# Minibinder variants at the helix and strand surface of a DUF4440 protein

A tryptophan stands out at this site, on a target helix that also carries two arginines. Nearby lie several tyrosines and a set of strands. The target is a DUF4440 domain-containing protein from Frankiaceae, and the binder is a 77-residue minibinder. All structures and outcomes here are model predictions, and none comes from an experiment.

Target sequence: MFAVLLGVCLAAGACGGSGDDEGPAPVLTESVGTATAATSPADPAAEVRAAVTAAQKQYFDAYRAAAANPSDGALVDALRAVYTDQSVAGDNVRGRMEWFAERGYVVRQDPGSYYVIEDISIESLPPAGQAVATVCGWDSDPIIDGVNRAPDGKEIFVRNTPGSGRTRTTWVEQLDGSWKISSGVVVDSWEGENRCPPRPVSS

Starting binder: MKKKKSAQQVLEEARRKKMSAAEFMNALIENLDPEDLADEVNEALKNATKEELEGLMLLMGPMGDTGIDVIKILKKK

Computed backbone of the complex, before any changes:
Amino acid sequence: MFAVLLGVCLAAGACGGSGDDEGPAPVLTESVGTATAATSPADPAAEVRAAVTAAQKQYFDAYRAAAANPSDGALVDALRAVYTDQSVAGDNVRGRMEWFAERGYVVRQDPGSYYVIEDISIESLPPAGQAVATVCGWDSDPIIDGVNRAPDGKEIFVRNTPGSGRTRTTWVEQLDGSWKISSGVVVDSWEGENRCPPRPVSS
Amino acid sequence: MKKKKSAQQVLEEARRKKMSAAEFMNALIENLDPEDLADEVNEALKNATKEELEGLMLLMGPMGDTGIDVIKILKKK
């Protein structure tokens, strides 16, 4: 009867504390004089926030794509690739997709699911940037048995209870400029209720 | 200040009180330091049944990493 204990799963180790959020003034003079050569960003803190915002969306989409079809190795690989190579969290999420695939479980994407980035705390600026995103998510995606049907032909819902939660996710800039998840920690979990801010208009 | 419970004590209380998953998670957060949460919970979960661990796998969503390695522990059952 451990179903009562289902909220444990999303805590992660070693997530950083507060970030340093006063970015130094960037060296300005965009693209000065030299034609196409890349220069330092005019506002490095704004570029970090934009990159992490984009990467968080890519993660959300990749997770839900893999969960909807967890036997698709390309989708699972794309999800794992959002994490750093050494990430324990990345290995855990792959293991979860494989566990779903073994059981024939699929997660249906409900249009009501969303997330809000509540804060991005920058711990270091590029190069080798690092930031912690505080993300609140409402998950109304049900888990369905994709192999079996009930005797009356209806779908079997393995889990149909929505929930919300808040995580702190550590994002790390890679040598190629991409941003990947190194770790995360769950800081709030609410079964059956949505305590997150409302969905942003353009999310 | 409140007396802090170990992860094992929180687990035993959760079983006795038939806590929801969210209630259990909040009890862990209330009782454990964030730095120690994953290690202590992983140790307590070694005593969890296969059914209990499978229930945890069903709860997880697109929340990102945890240091709680349910899949690794479950494979050893």

The tryptophan is target Trp99, initially contacted by binder Glu54, Met57 and Leu58 in helix 4 and by Ile71 and Leu74 in helix 5. The loop between these helices reaches the target's tyrosines and strands. Mutated positions always belong to the binder, and each variant is compared with the working design, the best one so far.

## The central loop and its flanking helices

Following Ala21 to Gly, Glu51 to Arg and Pro62 to Ala, the complex is predicted to be less stable. Pro62 lies against target Phe60, Tyr63 and Asp139, and its backbone hydrogen bonds to target Tyr59. Alanine keeps only the Tyr63 contact. Gly21 loses its hold on target Leu5, position 51 has no lasting contact either way, and the binder shifts. Reduced packing is a plausible cause, and the starting design is retained.

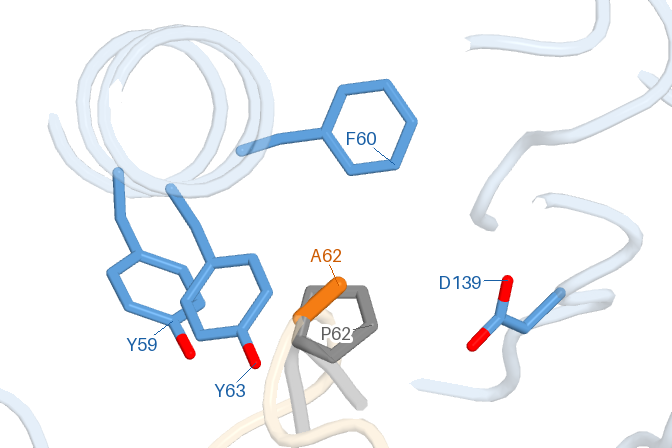
Pro62 to Ala near target Tyr59, Phe60, Tyr63 and Asp139, with the old side chain gray, the new one orange and target residues blue. Only one of the repeated predictions is pictured each time, with dashes for its possible hydrogen bonds; some don't hold up in repeat predictions, and the text doesn't count them.

With Asp65 to Asn, predicted affinity holds roughly steady. In a shifted pose, this loop residue leaves target Ala89, hydrogen bonds to target Tyr83 and Thr169, and pairs its backbone with target Gly184. The added bonds bring no clear benefit, and the mutation is not kept.

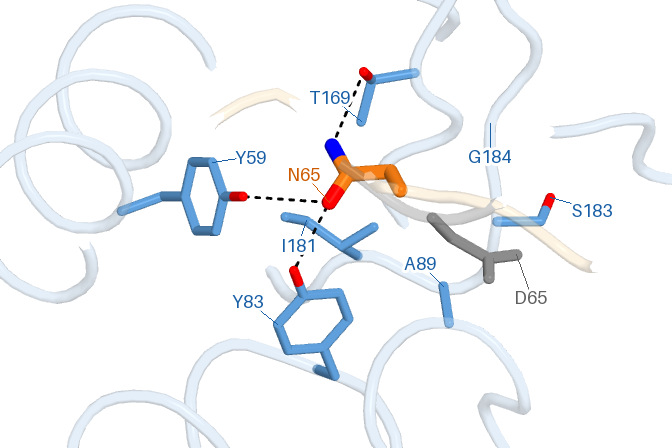
Asp65 to Asn among target Tyr83, Ala89, Thr169, Ile181 and Gly184.

The variant with Phe24 to Met, Asn26 to Gln and Ile68 to Val shows a loss in computed affinity. In helix 2, Met24 gives up the ring's contact with target Leu5, while position 26 still only grazes target Ser189. Loop residue Val68 gains a backbone hydrogen bond to target Asn92 as the binder moves, apparently too little to compensate. The variant is set aside.

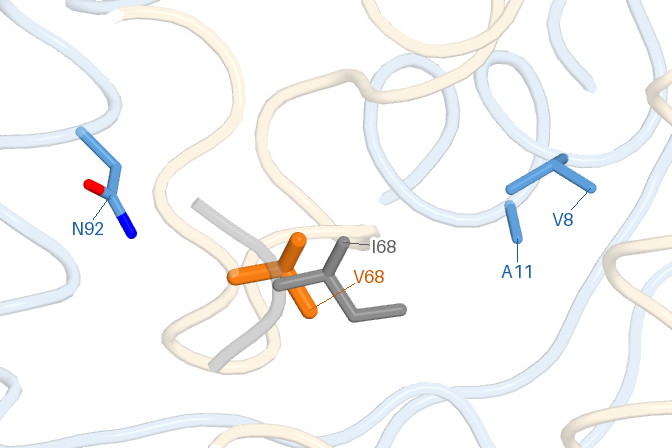
Ile68 to Val near target Val8, Ala11 and Asn92.

Modelled binding worsens sharply with Met57 to Ile, Leu58 to Ile and Leu59 to Glu, and the variant is dropped. In the working design, Met57 rests on target Arg96 and Trp99, Leu58 fits among target Trp99, Tyr105, Ile143 and Val158, and Leu59 is peripheral. The variant cannot be placed reliably. Branching close to the backbone may suit helix 4 poorly, although the new charge could also contribute.

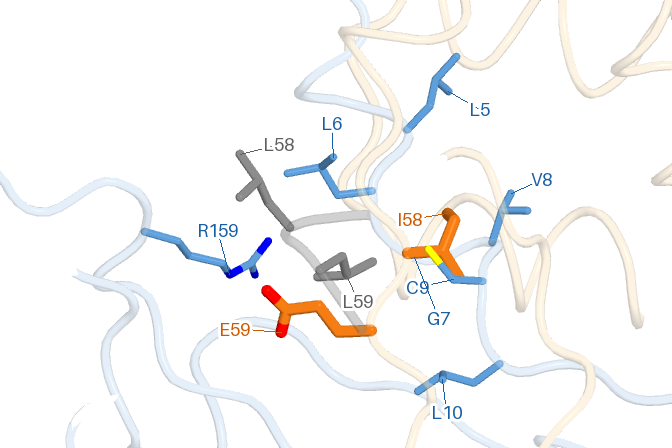
Leu58 to Ile and Leu59 to Glu, overlaid on the earlier pose, near target Leu6, Val8 and Arg159.

The variant carrying Pro62 to Phe, Asp65 to Asn and Asp69 to Asn is predicted to bind much more tightly. Phe62 preserves the proline's contacts and extends to target Gly137 and Trp138, as a larger ring might in an aromatic pocket. In the adjusted pose, Asn65 hydrogen bonds to target Tyr59 and Tyr83, and Asn69 turns a marginal contact with target Asn92 into a hydrogen bond. Asn65 alone makes little difference, so the gain probably needs one or both of its companions. All three enter the working design.

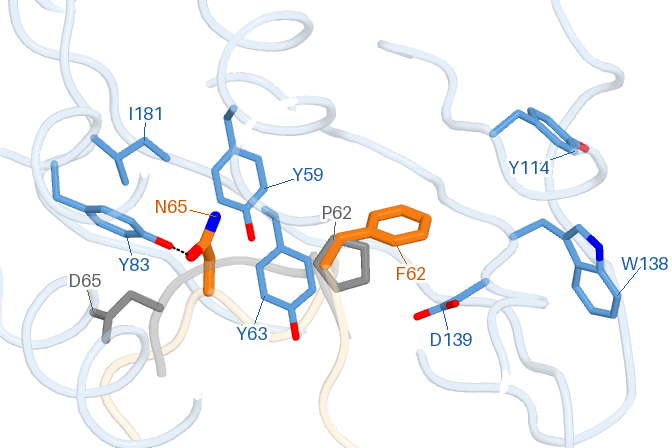
Pro62 to Phe and Asp65 to Asn with target Tyr59, Tyr63, Tyr83, Trp138 and Asp139.

## The strand face and the pocket beside it

The model estimates that Leu58 to Ile, Leu59 to Gln and Met63 to Gly greatly diminish binding. Met63 spans target residues 135 to 137, Arg166 and Thr167, a surface that glycine leaves uncovered. Ile58 gains backbone hydrogen bonds but loses target Tyr105 and Ile143, and Gln59 remains peripheral. The binder shifts and Phe62 loses part of its pocket, suggesting that its neighbours help seat it. None is kept.

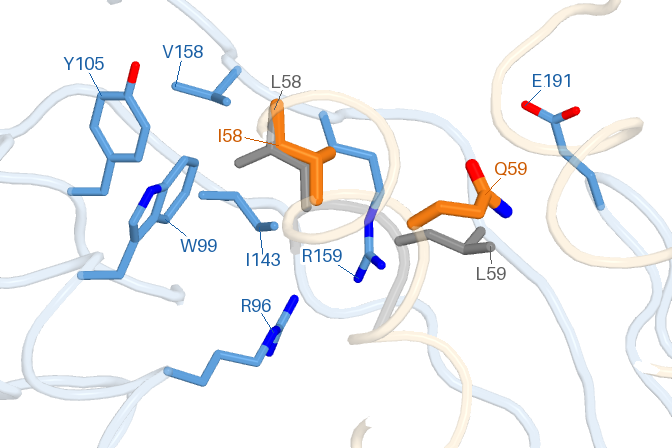
Leu58 to Ile and Leu59 to Gln near target Trp99, Tyr105, Ile143, Val158 and Arg159.

Following Met63 to Gln, the modelled complex is far less stable. The glutamine leaves the methionine's site for target Val186, and Phe62 is displaced from target Tyr59, Phe60 and Tyr63. In this background, the polar side chain appears unable to hold the loop in place. The working design keeps Met63.

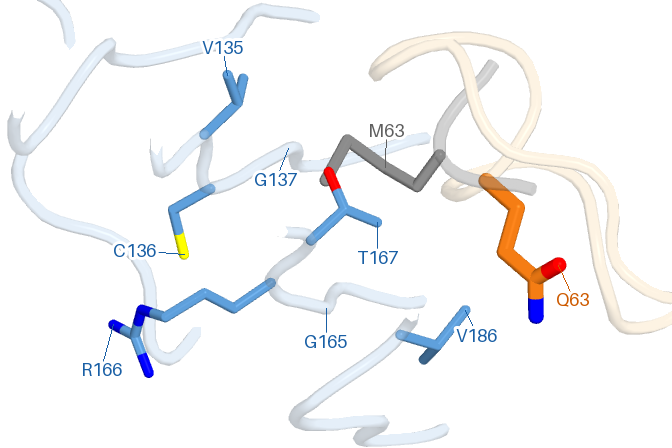
Met63 to Gln near target Val135, Gly137, Arg166, Thr167 and Val186.

With Met25 to Ile, Met57 to Val and Phe62 to Val, predicted affinity falls steeply. Met25 only skims the target, but the other mutations shorten side chains that meet target Trp99 and the aromatic pocket. Either could matter, and no dependable pose emerges to distinguish them. The variant is discarded.

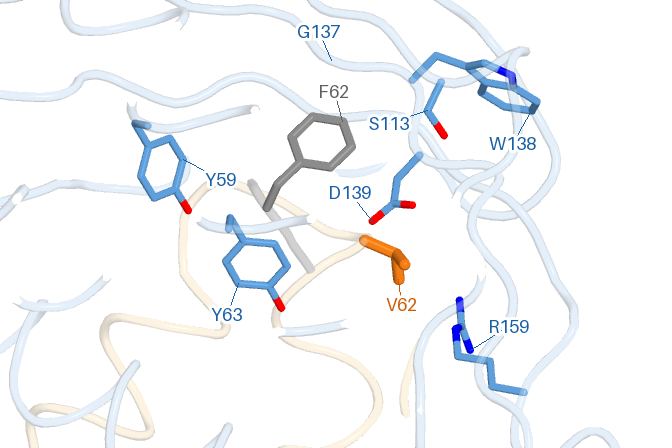
Phe62 to Val, overlaid on the earlier pose, with target Tyr59, Tyr63, Trp138 and Asp139.

The combination of Leu59 to Ile, Met63 to Leu and Lys75 to Glu gives a loss in computed affinity. Ile59 sits closer against target Arg159, while Glu75 loses a faint contact with target Glu98. Leu63 keeps target Gly137 and Thr167 and adds Gly165, but misses Val135, Cys136 and Arg166. Its shorter reach may contribute, and the working design is unchanged.

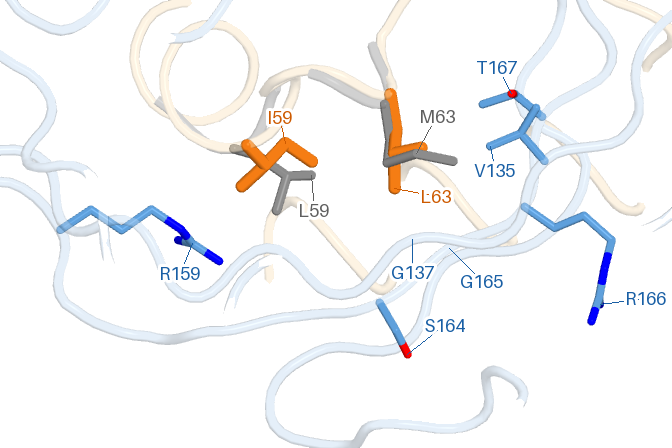
Met63 to Leu and Leu59 to Ile with target Val135, Gly137, Arg159, Gly165 and Thr167.

Modelled binding worsens greatly with Gly61 to Ala. This loop glycine lies close to target Tyr59, Tyr63, Arg96 and Asp139, and the variant has no trustworthy placement. A methyl group may disturb the local fit without offering any compensating polar interaction. Glycine stays.

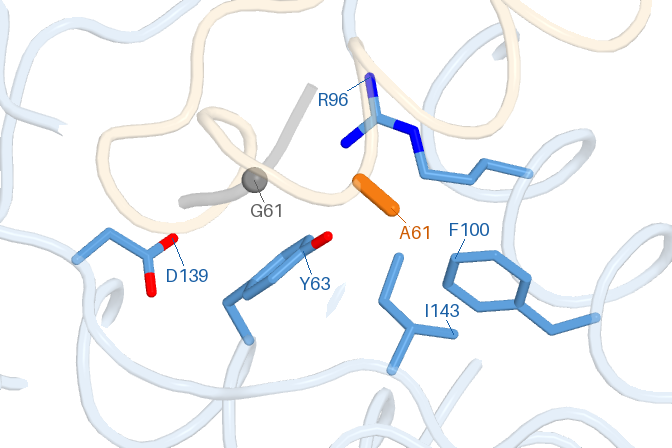
Gly61 to Ala near target Tyr63, Arg96, Phe100 and Asp139.

## The tryptophan helix and the strand edge

The variant with Gly55 to Ser, Met63 to Gln and Ile71 to Glu is predicted to bind more tightly. Position 55 has no persistent target contact before or after. Glu71 trades the isoleucine's contact with target Trp99 for a salt bridge to target Arg96 and contact with Asn92. Gln63 now stays at the methionine's site, hydrogen bonding to the backbone of target Val135 and Gly165. Since glutamine alone is strongly unfavorable, the salt bridge or Ser55 may supply the support it needs. All three are carried forward.

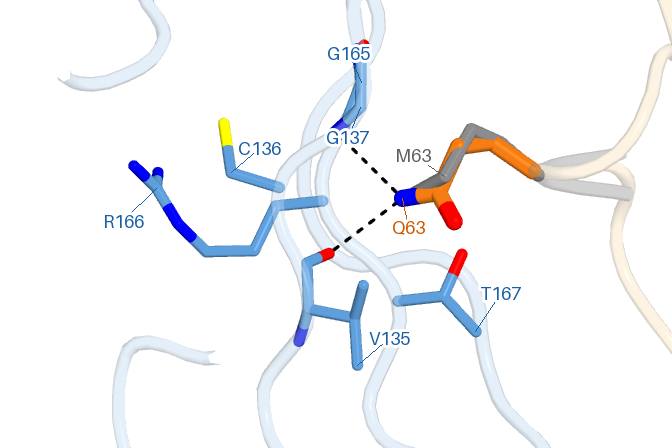
Met63 to Gln with target Val135, Gly137, Gly165 and Thr167.

By the model's estimate, Asn26 to Gln, Glu71 to Val and Leu74 to Val greatly diminish binding. Gln26 retains the asparagine's hydrogen bond to the backbone of target Ser189. Val71 cannot form the salt bridge, Val74 scarcely reaches target Trp99, and Gln63 loses its bond to target Val135. The helix 5 mutations seem the likelier cause, and the variant is not adopted.

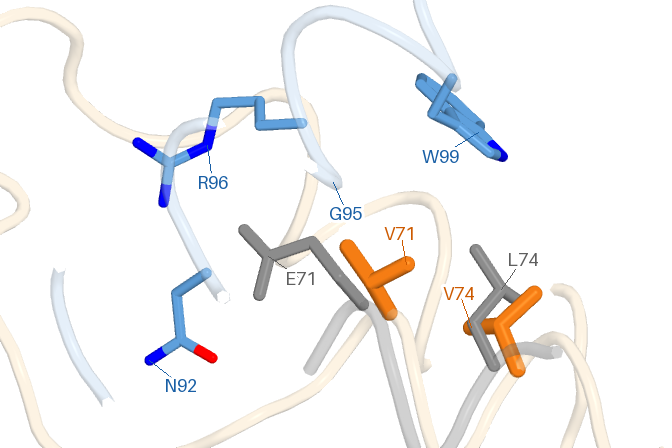
Glu71 to Val and Leu74 to Val facing target Asn92, Gly95, Arg96 and Trp99.

Following Phe62 to Gln, Gly67 to Thr and Asn69 to Pro, the predicted complex is much less stable. Gln62 abandons the aromatic pocket for hydrogen bonds to target Asp141, Arg159 and Thr161. Thr67 makes only glancing contacts, and Pro69 cannot maintain the bond to target Asn92. The binder shifts, breaking the salt bridge from Glu54 to target Arg103. The new polar contacts seem a poor exchange, and none of the mutations is kept.

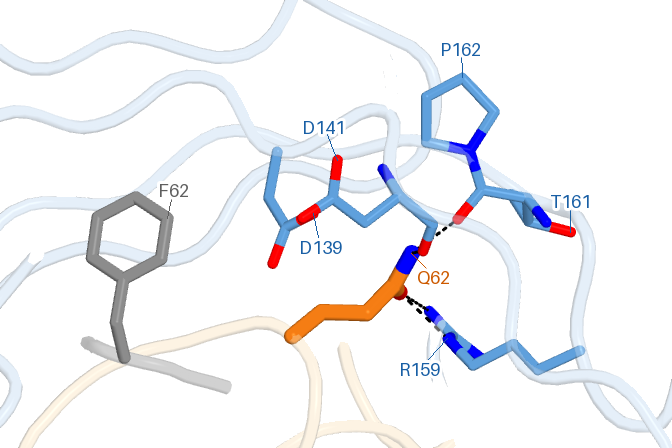
Phe62 to Gln, with the old binder overlaid on the new pose, near target Asp139, Asp141, Arg159 and Thr161.

With Asn26 to Ser, predicted affinity rises. Both side chains hydrogen bond to the backbone of target Ser189, but with serine, binder Ile29 also meets Ser189 and binder Leu37 meets target Val186. The shorter side chain may let the helices settle closer to the strand, though a few other contacts lapse. Ser26 joins the working design.

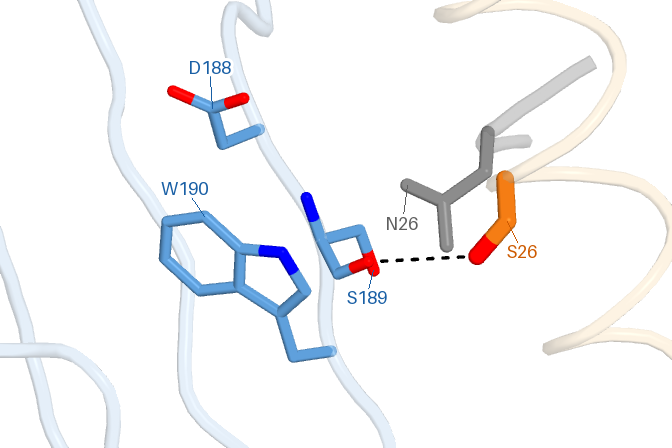
Asn26 to Ser beside target Asp188, Ser189 and Trp190.

The Leu74 to Val variant shows a large loss in computed affinity. Leucine lies against target Trp99, which the shorter valine only brushes. The binder moves, and Leu37, Gln63 and Asn65 each lose an interaction with the target's strands. This isolated mutation suggests that covering the tryptophan steadies distant parts of the interface. Leu74 is retained.

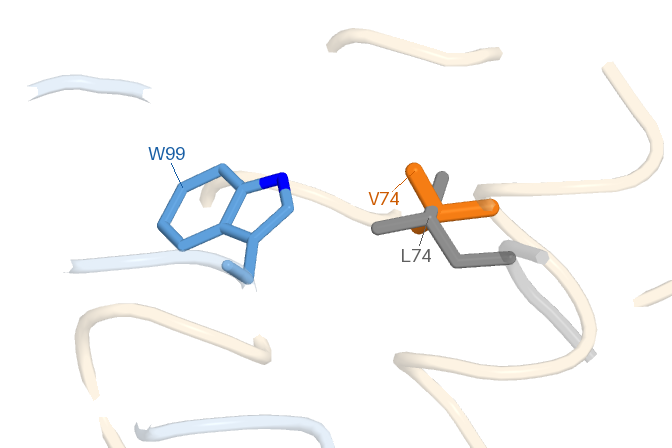
Leu74 to Val opposite target Trp99.

Modelled binding worsens sharply with Leu37 to Asn, Asn69 to Pro and Glu71 to Leu. Asn37 in helix 3 loses target Val186, and Pro69 again forfeits the bond to target Asn92. Leu71 reaches target Trp99 but gives up the Arg96 salt bridge, and the pose changes. Any of these losses could contribute, and the variant is set aside.

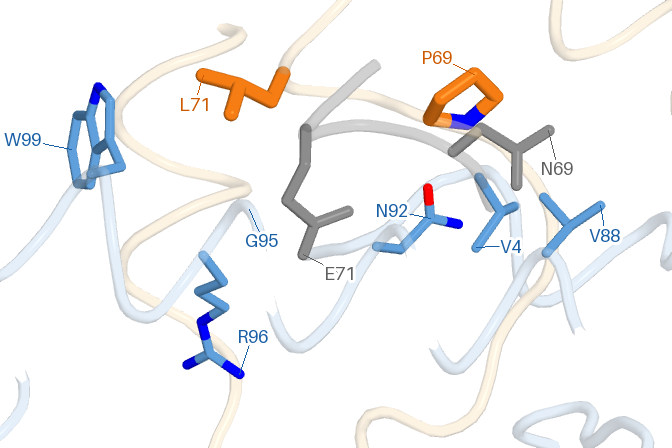
Glu71 to Leu and Asn69 to Pro near target Asn92, Gly95, Arg96 and Trp99.

## The start of the loop and its surroundings

The Gly61 to Arg variant is predicted to bind about as tightly as the working design. Arginine keeps the backbone bond to target Arg96 and forms salt bridges with target Asp139 and Glu191. It also approaches the like charge of target Arg159, while the bonds from Ser26 to target Ser189 and from Gln63 to target Val135 disappear. Gains and losses may cancel. This position can therefore accept a long side chain, but glycine is retained.

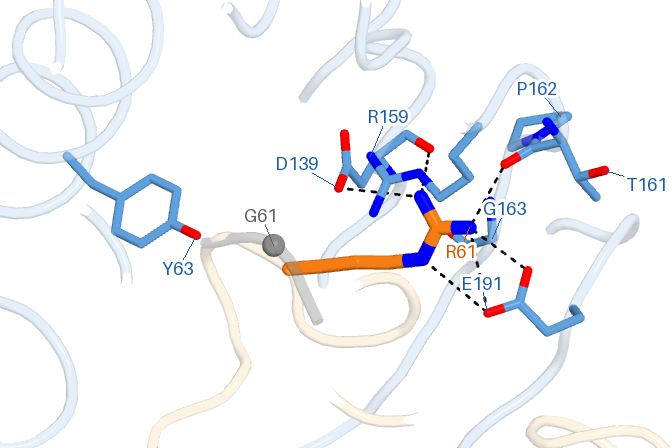
Gly61 to Arg with target Asp139, Arg159, Thr161 and Glu191.

The model estimates that Met57 to Trp, Gly61 to Tyr and Thr66 to Trp greatly diminish binding. In the working design, Met57 meets target Arg96 and Trp99, Gly61 bonds through its backbone to target Tyr63 and Arg96, and Thr66 pairs with target Val186. Rigid rings may crowd these positions, but without a reliable pose this remains conjecture. The variant is dropped.

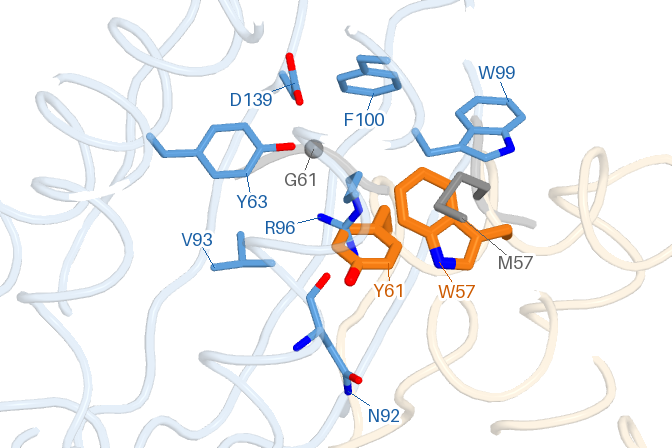
Gly61 to Tyr and Met57 to Trp, overlaid on the earlier pose, near target Tyr63, Arg96, Trp99 and Phe100.

## What the target wants from a binder

The best design carries Ser26, Ser55, Phe62, Gln63, Asn65, Asn69 and Glu71. Its interface is modelled with confidence, and it is predicted to bind far better than the starting design.

Final binder: MKKKKSAQQVLEEARRKKMSAAEFMSALIENLDPEDLADEVNEALKNATKEELESLMLLMGFQGNTGINVEKILKKK

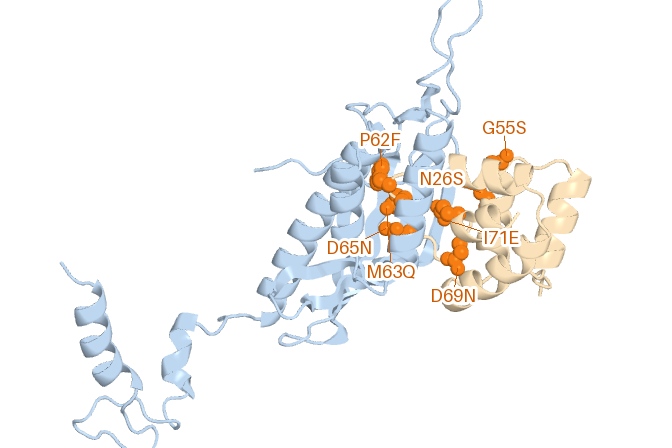
The final complex, with the target pale blue, the binder pale orange and side chains that differ from the start as orange spheres.

The predictions favor nonpolar cover for target Trp99 from binder Met57, Leu58 and Leu74, with the clearest evidence for Leu74. Around this patch, binder Glu54 and Glu71 pair with target Arg103 and Arg96. In the loop, the favored designs place an aromatic ring at position 62 against target Phe60, Tyr63 and Trp138, and neutral amides at 65 and 69 for the target's tyrosines and Asn92. Binder residues 65 to 67 pair their backbone with target residues 184 to 186, and a small hydroxyl side chain at 26 suits the backbone of target Ser189.

Position 63 needs a long side chain across the strands, either methionine or a glutamine accompanied by Ser55 and Glu71. Position 61 suits glycine and tolerates arginine. The predictions argue against valine at 74, alanine at 61 and unsupported glutamine at 63. They also disfavor shrinking residue 62, placing β-branched residues at 57 or 58, putting proline at 69 and adding bulky rings at 57, 61 and 66, although these changes are seen only in combinations.